# Mutating a nanobody against a NUDIX domain protein

The target was a NUDIX domain-containing protein from Hyphomicrobiales.

Target sequence: MKTRIAGRKVVYSGYVTVSKNNILTGDREIEREIVDQADAAAILPFDPERKVATLVRLLRAPVLLRGLQEELLEAPAGVIDPGEGAAEAARRELLEETGLTPNRVEHVATVWSTPGVSTERVALYLATYSPDSRNGEGGGLDGENENITVVELPLATLADSRRILDMKTLTLVLAMRLRRPELFGAEAGTSNSTEG

Starting nanobody: QVQLVESGGGLVQAGGSLRLSCAASGFTLSIVDNYWYRQAPGKEREWVAAIRRYGGRTEYADSVKGRFTISRDNAKNTVYLQMNSLKPEDTAVYYCYVAALTHYWGQGTQVTVSA

The predicted pose of the binder on its target:
């Protein structure tokens, strides 16, 4: 069995590229539209002392088109540059979007974002920061057409997964809850009262 | 249809200056990162300079820092590379590159620096 792309034709080229692709699988040939996207990195920074995280809120045109809402609350993210490592891209995007330089960066997973149509993979990171970590303003100020708002939220607020409607961001919040559950809830009980 | 068209290359004596331009059509440059890369004969393509989306922060390879300046004119949808104090080692084909969701490259413009 030799599954392969046997033919490819670009049918649109703009902010994204769309191609029509002939795929040979077994004795069959099927056609699929593919959105060609570069890989990206996403990073969710949190302050374990203050129990907060920093996210961005930005306009998402596909969300607006659906008429359900205009903006999403997201982990900072962006395209990985040629010759750039994924962790390096994550740090760069964090600085550019929020002004933060993180203390520690930890890889969570590298995943396909929308494999039914897109070539994009996203490298997912958690990072720690402290009040002294801010090195710039962040946001898309000079000449940008998109509005980005930097938002610092309590981790307890993020524990309500219904507030996070972006898949990469939800994944990172859930990963943080699994790795650091003590940051998300108050454990009130006998162990706290007996051990001090 | 996205097009990136470089211009401004040529032959220049060492110590001289050139200004490269990359005019974009079918795409707004200010919403993505913009780059200059170069490729000398027999060498791999290397990064030279970047101008970022969000605030337009600039970055440079160590080999050109202090001599080259990247800038963007949003009204003309054009990115520039001002190259001063040119050296023979700067001889290369210079490429405009845009990091949209898809990678786009220009065709390149030749810069030759004579001793």
């Amino acid at each position: 069995m030799k599954t392969r792309i046997a033919g490819r034709k670009v049918v649109y080229s703009g902010y994204v590229t769309v191609s029509k692709n002939n795929i040979l699988t077994g004795d069959r040939e099927i056609e699929r539209e593919i959105v060609d996207q570069a890989d990206a990195a996403a990073i969710l920074p949190f302050d374990p002392e203050r129990k907060v995280a920093t996210l961005v809120r930005l306009l998402r045109a596909p969300v607006l088109l659906r008429g359900l809402q205009e903006e999403l609350l997201e982990a900072p993210a962006g395209v990985i540059d040629p010759g750039e490592g994924a962790a390096e891209a994550a740090r760069r995007e964090l600085l550019e979007e929020t002004g933060l330089t993180p203390n520690r960066v930890e890889h969570v997973a590298t995943v396909w974002s929308t494999p039914g149509v897109s070539t994009e993979r996203v490298a997912l990171y958690l990072a720690t920061y402290s009040p002294d970590s801010r090195n710039g303003e962040g946001g898309g100020l000079d000449g940008e057409n998109e509005n980005i708002t930097v938002v610092e939220l309590p981790l307890a607020t993020l524990a309500d997964s219904r507030r996070i409607l972006d898949m990469k961001t939800l994944t990172l919040v859930l990963a943080m809850r699994l790795r650091r559950p003590e940051l998300f809830g108050a454990e009130a009980g006998t162990s706290n009262s007996t051990e001090g | 249809q996205v097009q990136l068209v470089e211009s401004g290359g040529g032959l220049v004596q060492a110590g001289g200056s050139l200004r490269l331009s990359c005019a974009a059509s079918g795409f707004t440059l200010s919403i993505v990162d913009n780059y200059w890369y170069r490729q000398a004969p027999g060498k791999e393509r290397e990064w030279v300079a970047a101008i970022r989306r969000y605030g337009g922060r600039t970055e440079y390879a160590d080999s050109v820092k202090g001599r080259f300046t990247i800038s963007r004119d949003n009204a003309k949808n054009t990115v520039y590379l001002q190259m001063n104090s040119l050296k023979p080692e700067d001889t290369a084909v210079y490429y405009c590159y845009v990091a949209a969701l898809t990678h786009y490259w220009g065709q390149g413009t030749q810069v030759t620096v004579s001793a």

All structures and binding effects described here were inferred by computation, not observed in experiments.

1. Y54→R, in the nanobody's CDR2 (numbered sequentially along the chain), was predicted to be neutral. The tyrosine had rested against target E97, G139, E144 and I148. Arginine might suit such acidic surroundings, but the variant could not be placed reliably on the target, leaving its contacts unknown. The starting nanobody remained the working design.

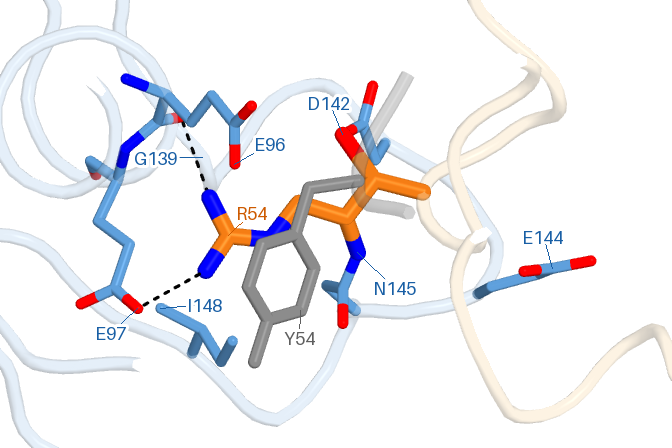
Y54→R near target E97, G139, E144 and I148, with the old side chain gray, the new one orange and target residues blue. In every panel, a dashed line is a polar contact in that particular model; the text counts only contacts that most of the models share.

2. G55→Y, at the next CDR2 position, left predicted binding about the same. Glycine had only grazed the target, whereas tyrosine hydrogen-bonded to the backbone of target G139 and L141 and lay against those residues, G140 and N145. Elsewhere, binder Y37 lost its hydrogen bond and packing with target P82, which may have offset the gain. The mutation was not kept.

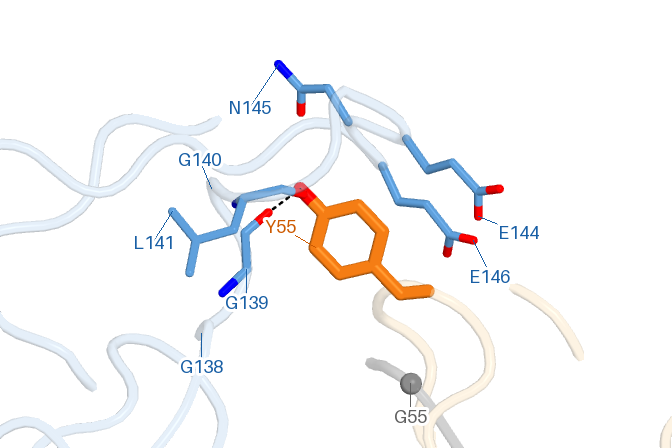
G55→Y beside target G139, G140, L141 and N145.

3. L101→I + Y104→N, both in CDR3, gave a poorer predicted binder and was dropped. Leucine had nestled against target Y15, V16 and Q37, its backbone hydrogen-bonded to those of Y15 and A38. Tyrosine had bonded to target S13, T17 and the G14 backbone. The variant had no dependable pose. Isoleucine's branching near the backbone or asparagine's shorter reach could have been responsible.

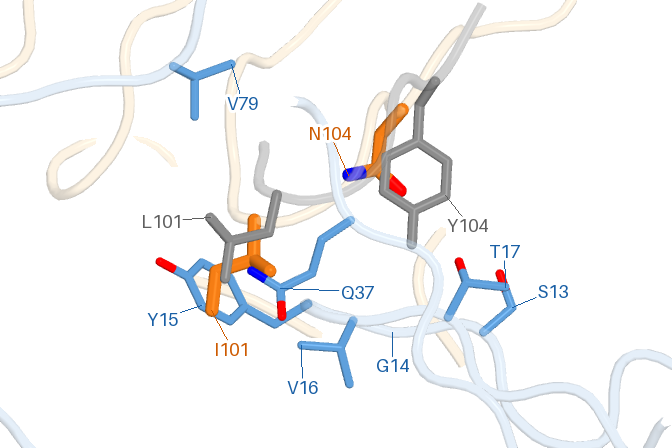
L101→I + Y104→N with target S13, G14, Y15, V16, T17 and Q37.

4. Y54→K + L101→W had a negative predicted effect. It removed the CDR2 ring beside target E97 and I148 while putting a much larger side chain where leucine had met target Y15, V16 and Q37. Crowding by tryptophan was plausible, but no trustworthy structure emerged, and neither mutation could be blamed alone. Both were discarded.

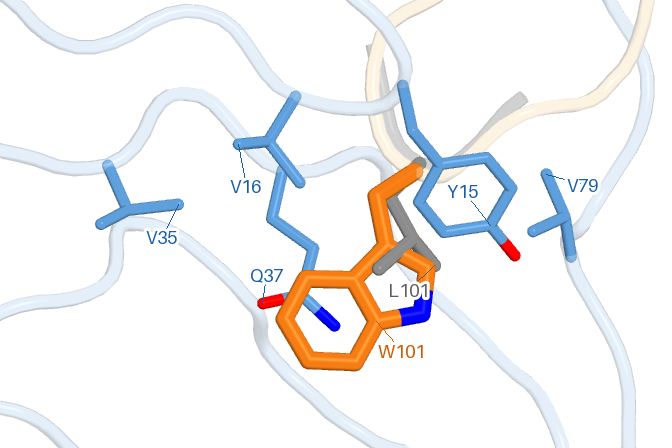
L101→W among target Y15, V16, Q37 and V79.

5. Y54→F was predicted to be tolerated, with no advantage. Phenylalanine preserved the packing against target E97 and I148 but gave up that against G139 and E144. This suggested that the tyrosine hydroxyl and those additional contacts contributed little. The working design kept Y54.

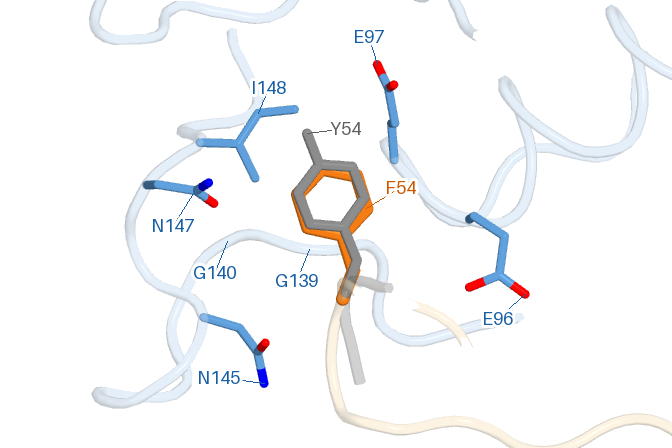
Y54→F alongside target E97, G139 and I148.

6. G55→R produced a better predicted binder. Where glycine had made only glancing contact, arginine formed a salt bridge with E137 in a target loop and leaned on target L141. Tyrosine had also reached L141 without benefit, so the complementary charge was a likelier explanation than added bulk. R55 entered the working design.

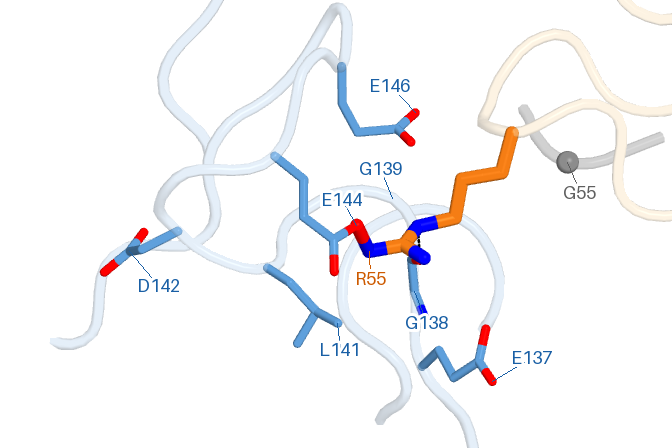
G55→R with target E137, L141, D142 and E144.

7. Y97→I + A99→K, in CDR3, made no appreciable difference to predicted binding. Isoleucine hardly reached target P82, on which the tyrosine had rested. Lysine retained alanine's contact with target V79, added a hydrogen bond to its backbone and formed a salt bridge with D81, but also approached the target's positive R92. Among other shifts, binder R53 lost its salt bridge to target E97. Gains and losses may have cancelled, and the pair was not adopted.

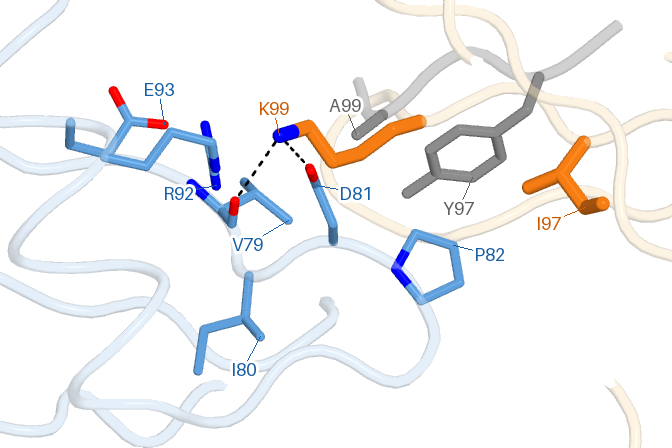
Y97→I + A99→K near target V79, D81, P82 and R92.

8. L101→P was predicted to be advantageous. Proline maintained the packing against target Y15, V16 and Q37 and the backbone hydrogen bond with A38. The backbone bond with Y15 disappeared, consistent with proline's lack of an amide hydrogen. Since contacts were only lost, here and elsewhere, they did not explain the improvement, although a change in the preferred shape of CDR3 was possible. The working design now carried R55 and P101.

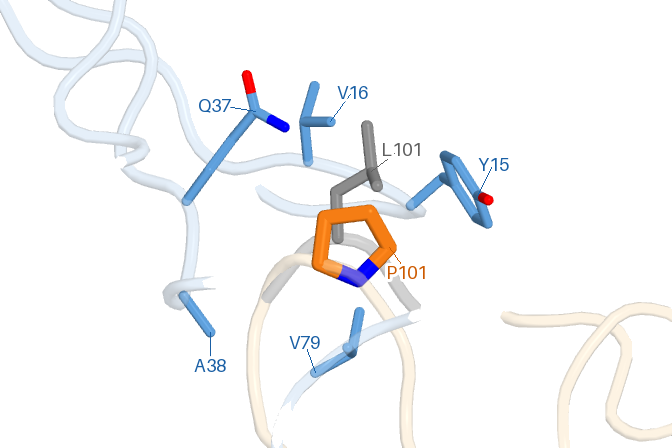
L101→P beside target Y15, V16, Q37 and A38.

9. For I31→M, in CDR1, the predicted effect was neutral. Isoleucine had touched target Y15, while methionine found no lasting partner. In CDR3, binder T102 and Y104 gained contacts with target T17, and T102 exchanged a hydrogen bond to the Y15 backbone for one to the D36 backbone. Either the isoleucine contact mattered little or these adjustments compensated. I31 stayed.

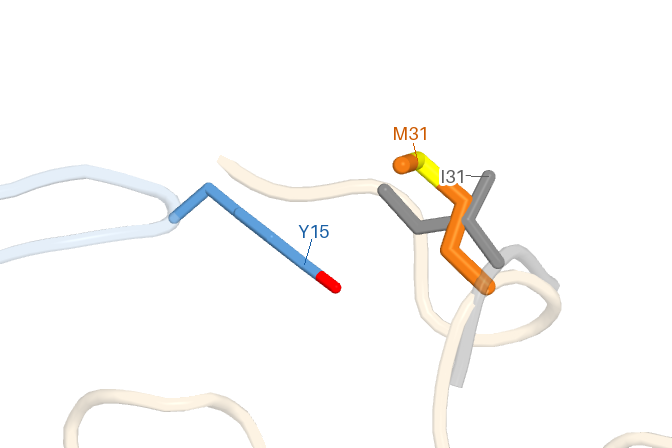
I31→M next to target Y15.

10. Y54→K + Y97→F was predicted to be damaging and was set aside. Binder Y54 had lain against target E96, E97 and I148, whereas lysine merely brushed E146. Phenylalanine at 97 preserved the contact with target P82, and binder D33 lost its salt bridge to target R92. The lost packing made position 54 the likelier cause, but lysine was never tested alone, and arginine there had been tolerated.

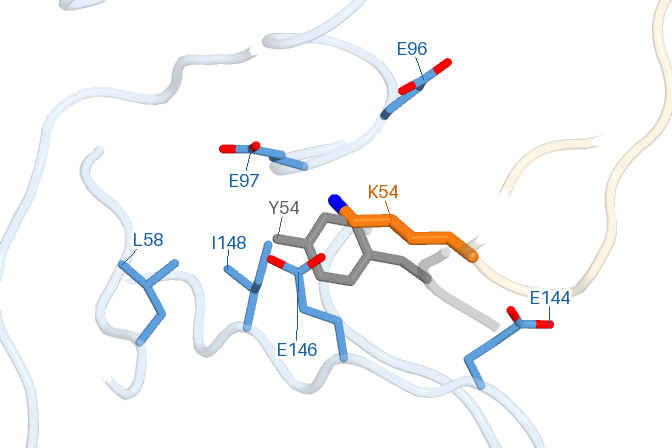
Y54→K with target E96, E97, E146 and I148.

11. Y35→M + Y104→K yielded a far better predicted binder. In CDR1, methionine still lay against target D81, without tyrosine's hydrogen bond. In CDR3, Y104 had by this stage held only target G14. Lysine gave up the packing there, kept the bond to the G14 backbone and restored hydrogen bonds to the strand residues S13 and T17. Its flexible, amine-tipped chain may have suited this cluster of oxygen atoms. Binder Y37 also gained packing with target P82, and contacts around binder P101 and T102 shifted. The credit could not be divided, and both mutations joined the working design.

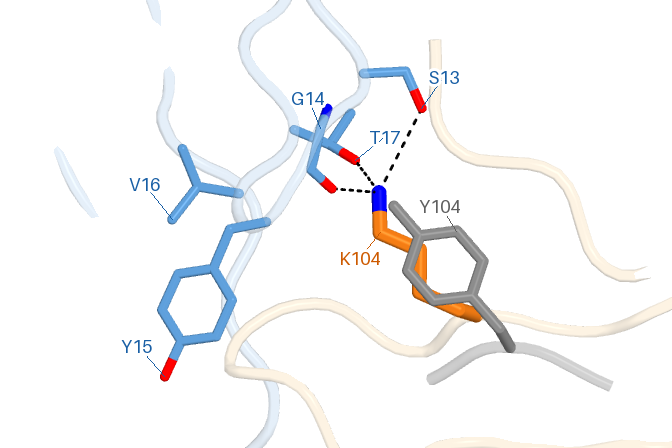
Y104→K among target S13, G14 and T17.

12. The predicted effect of E59→N, in CDR2, was negative. Glutamate had sat close to the like-charged target E96, which asparagine scarcely touched, and binder R53 gained a hydrogen bond to the backbone of target A77. Both changes looked helpful, so the contacts did not account for the result. E59 was retained.

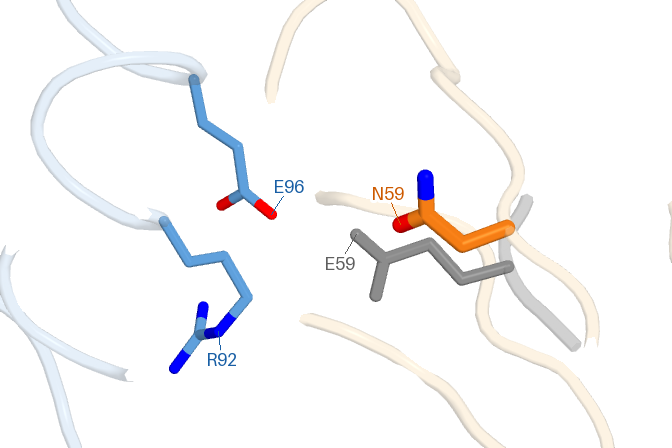
E59→N near target R92 and E96.

13. H103→K, in CDR3, was predicted to be severely damaging. Lysine rested on target A38, as histidine had, but the neighbouring binder K104 lost its hydrogen bond to the target G14 backbone. A new salt bridge between binder R57 and target E137 did not rescue the variant. Replacing a compact ring with a long, charged chain may have unsettled this part of CDR3, and H103 was kept.

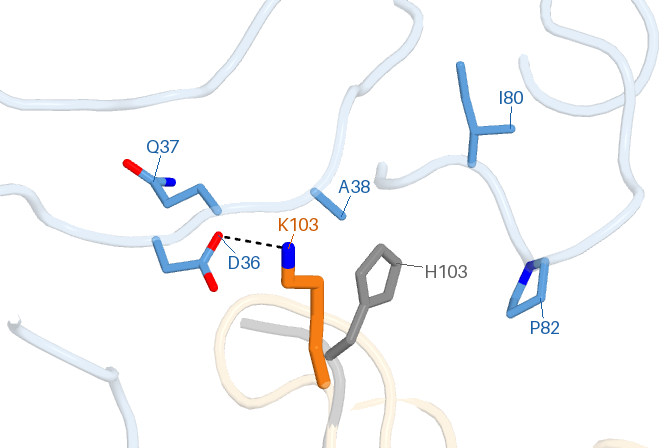
H103→K beside target D36, Q37 and A38.

14. R52→N, in CDR2, made a much poorer predicted binder. Arginine had formed salt bridges with both D81 in a target loop and E96 in a helix, while lying against E96 and the like-charged R92. Asparagine, short and neutral, was unlikely to span those acids, though the variant's placement was too uncertain to confirm this. R52 remained.

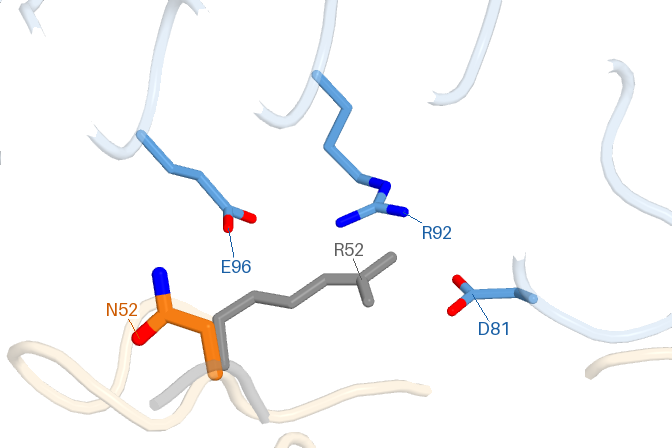
R52→N with target D81, R92 and E96, the variant superimposed on the earlier design's pose.

15. Y54→D had a strongly negative predicted effect and was rejected. The ring's packing against target E97 and I148 gave way to a marginal contact with E146. Because phenylalanine and arginine had been tolerated earlier, losing tyrosine was probably not the whole explanation. A short, negative side chain among the target's glutamates likely added repulsion to the loss of packing.

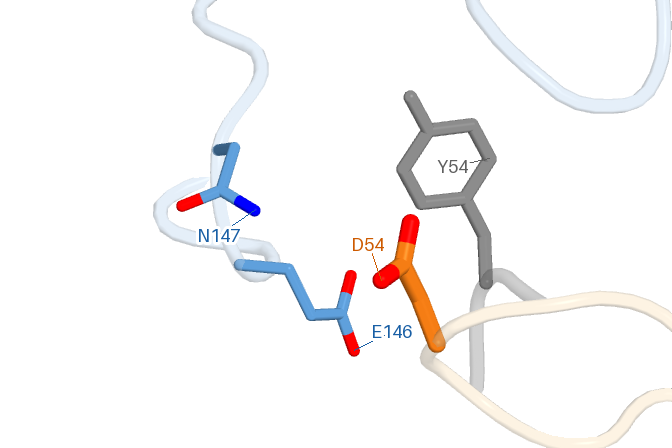
Y54→D near target E146 and N147, the old binder superimposed on the new pose.

16. With T102→H, in CDR3, the nanobody became a far poorer predicted binder. Threonine had fitted against target T17 and hydrogen-bonded to the backbone at T17 and D36. No reliable arrangement was found for the variant, but histidine's ring may have been too large to reproduce those close bonds. T102 stayed in place.

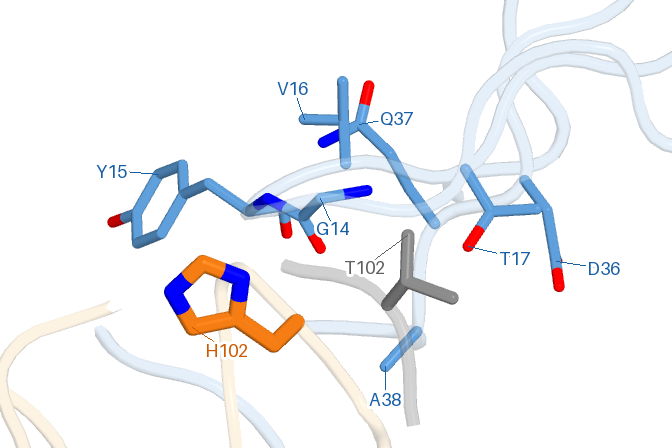
T102→H with target Y15, T17 and D36, the variant overlaid on the earlier design's pose.

17. P101→G was predicted to be tolerated, without improving on the working design. Glycine lost proline's packing against target Y15, kept the backbone bond with A38 and regained one with Y15. Binder T102 also gained a backbone bond to target Y15. These bonds may have made up for the missing side chain, and the result argued against rigidity alone as the source of proline's earlier benefit. P101 was retained.

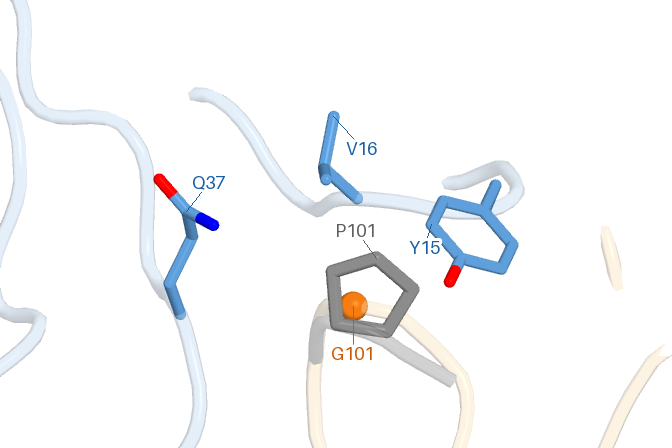
P101→G beside target Y15, V16 and Q37.

The best design overall was variant 11, carrying Y35→M + G55→R + L101→P + Y104→K. It was a far better predicted binder than the starting nanobody, and its interface was modelled with confidence.

Final sequence: QVQLVESGGGLVQAGGSLRLSCAASGFTLSIVDNMWYRQAPGKEREWVAAIRRYRGRTEYADSVKGRFTISRDNAKNTVYLQMNSLKPEDTAVYYCYVAAPTHKWGQGTQVTVSA

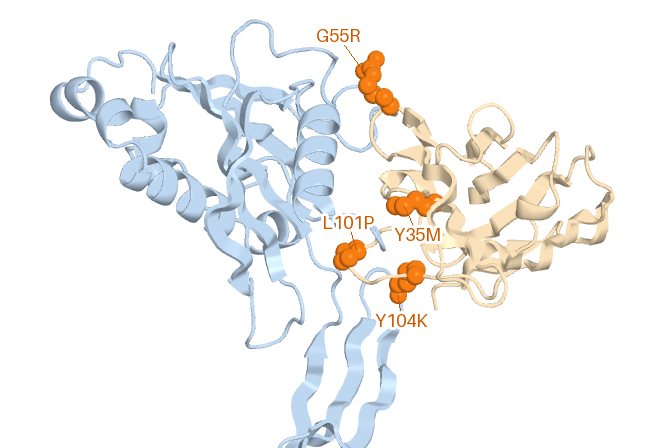
The whole final complex, with the target pale blue, the binder pale orange and side chains that differ from the start as orange spheres.

Against the target's acidic patch, the predictions favored long, positive side chains in CDR2. Binder R52 bridged target D81 and E96, while R53, which was never mutated, paired with target E93 and E97. Arginine was also favored at binder position 55, although its salt bridge to target E137 was absent from the final model. At position 54, either tyrosine or phenylalanine supplied a ring to cover target E97 and I148.

Around target S13 to T17 and D36 to A38, the predictions favored a closely fitted, hydrogen-bonding CDR3: proline or glycine at 101, a small hydroxyl-bearing threonine at 102 and histidine at 103. Lysine at 104 was favored in combination with methionine at 35, which lay against target D81. The aromatic binder residues Y37, Y97 and W105 completed the interface around target P82.

The predictions argued most strongly against asparagine at binder position 52, aspartate at 54, histidine at 102 and lysine at 103. They also disfavored E59→N, L101→I + Y104→N and both pairs containing Y54→K. Added positive charge, extra contacts and relief of an apparent repulsion were each no guarantee of better predicted binding.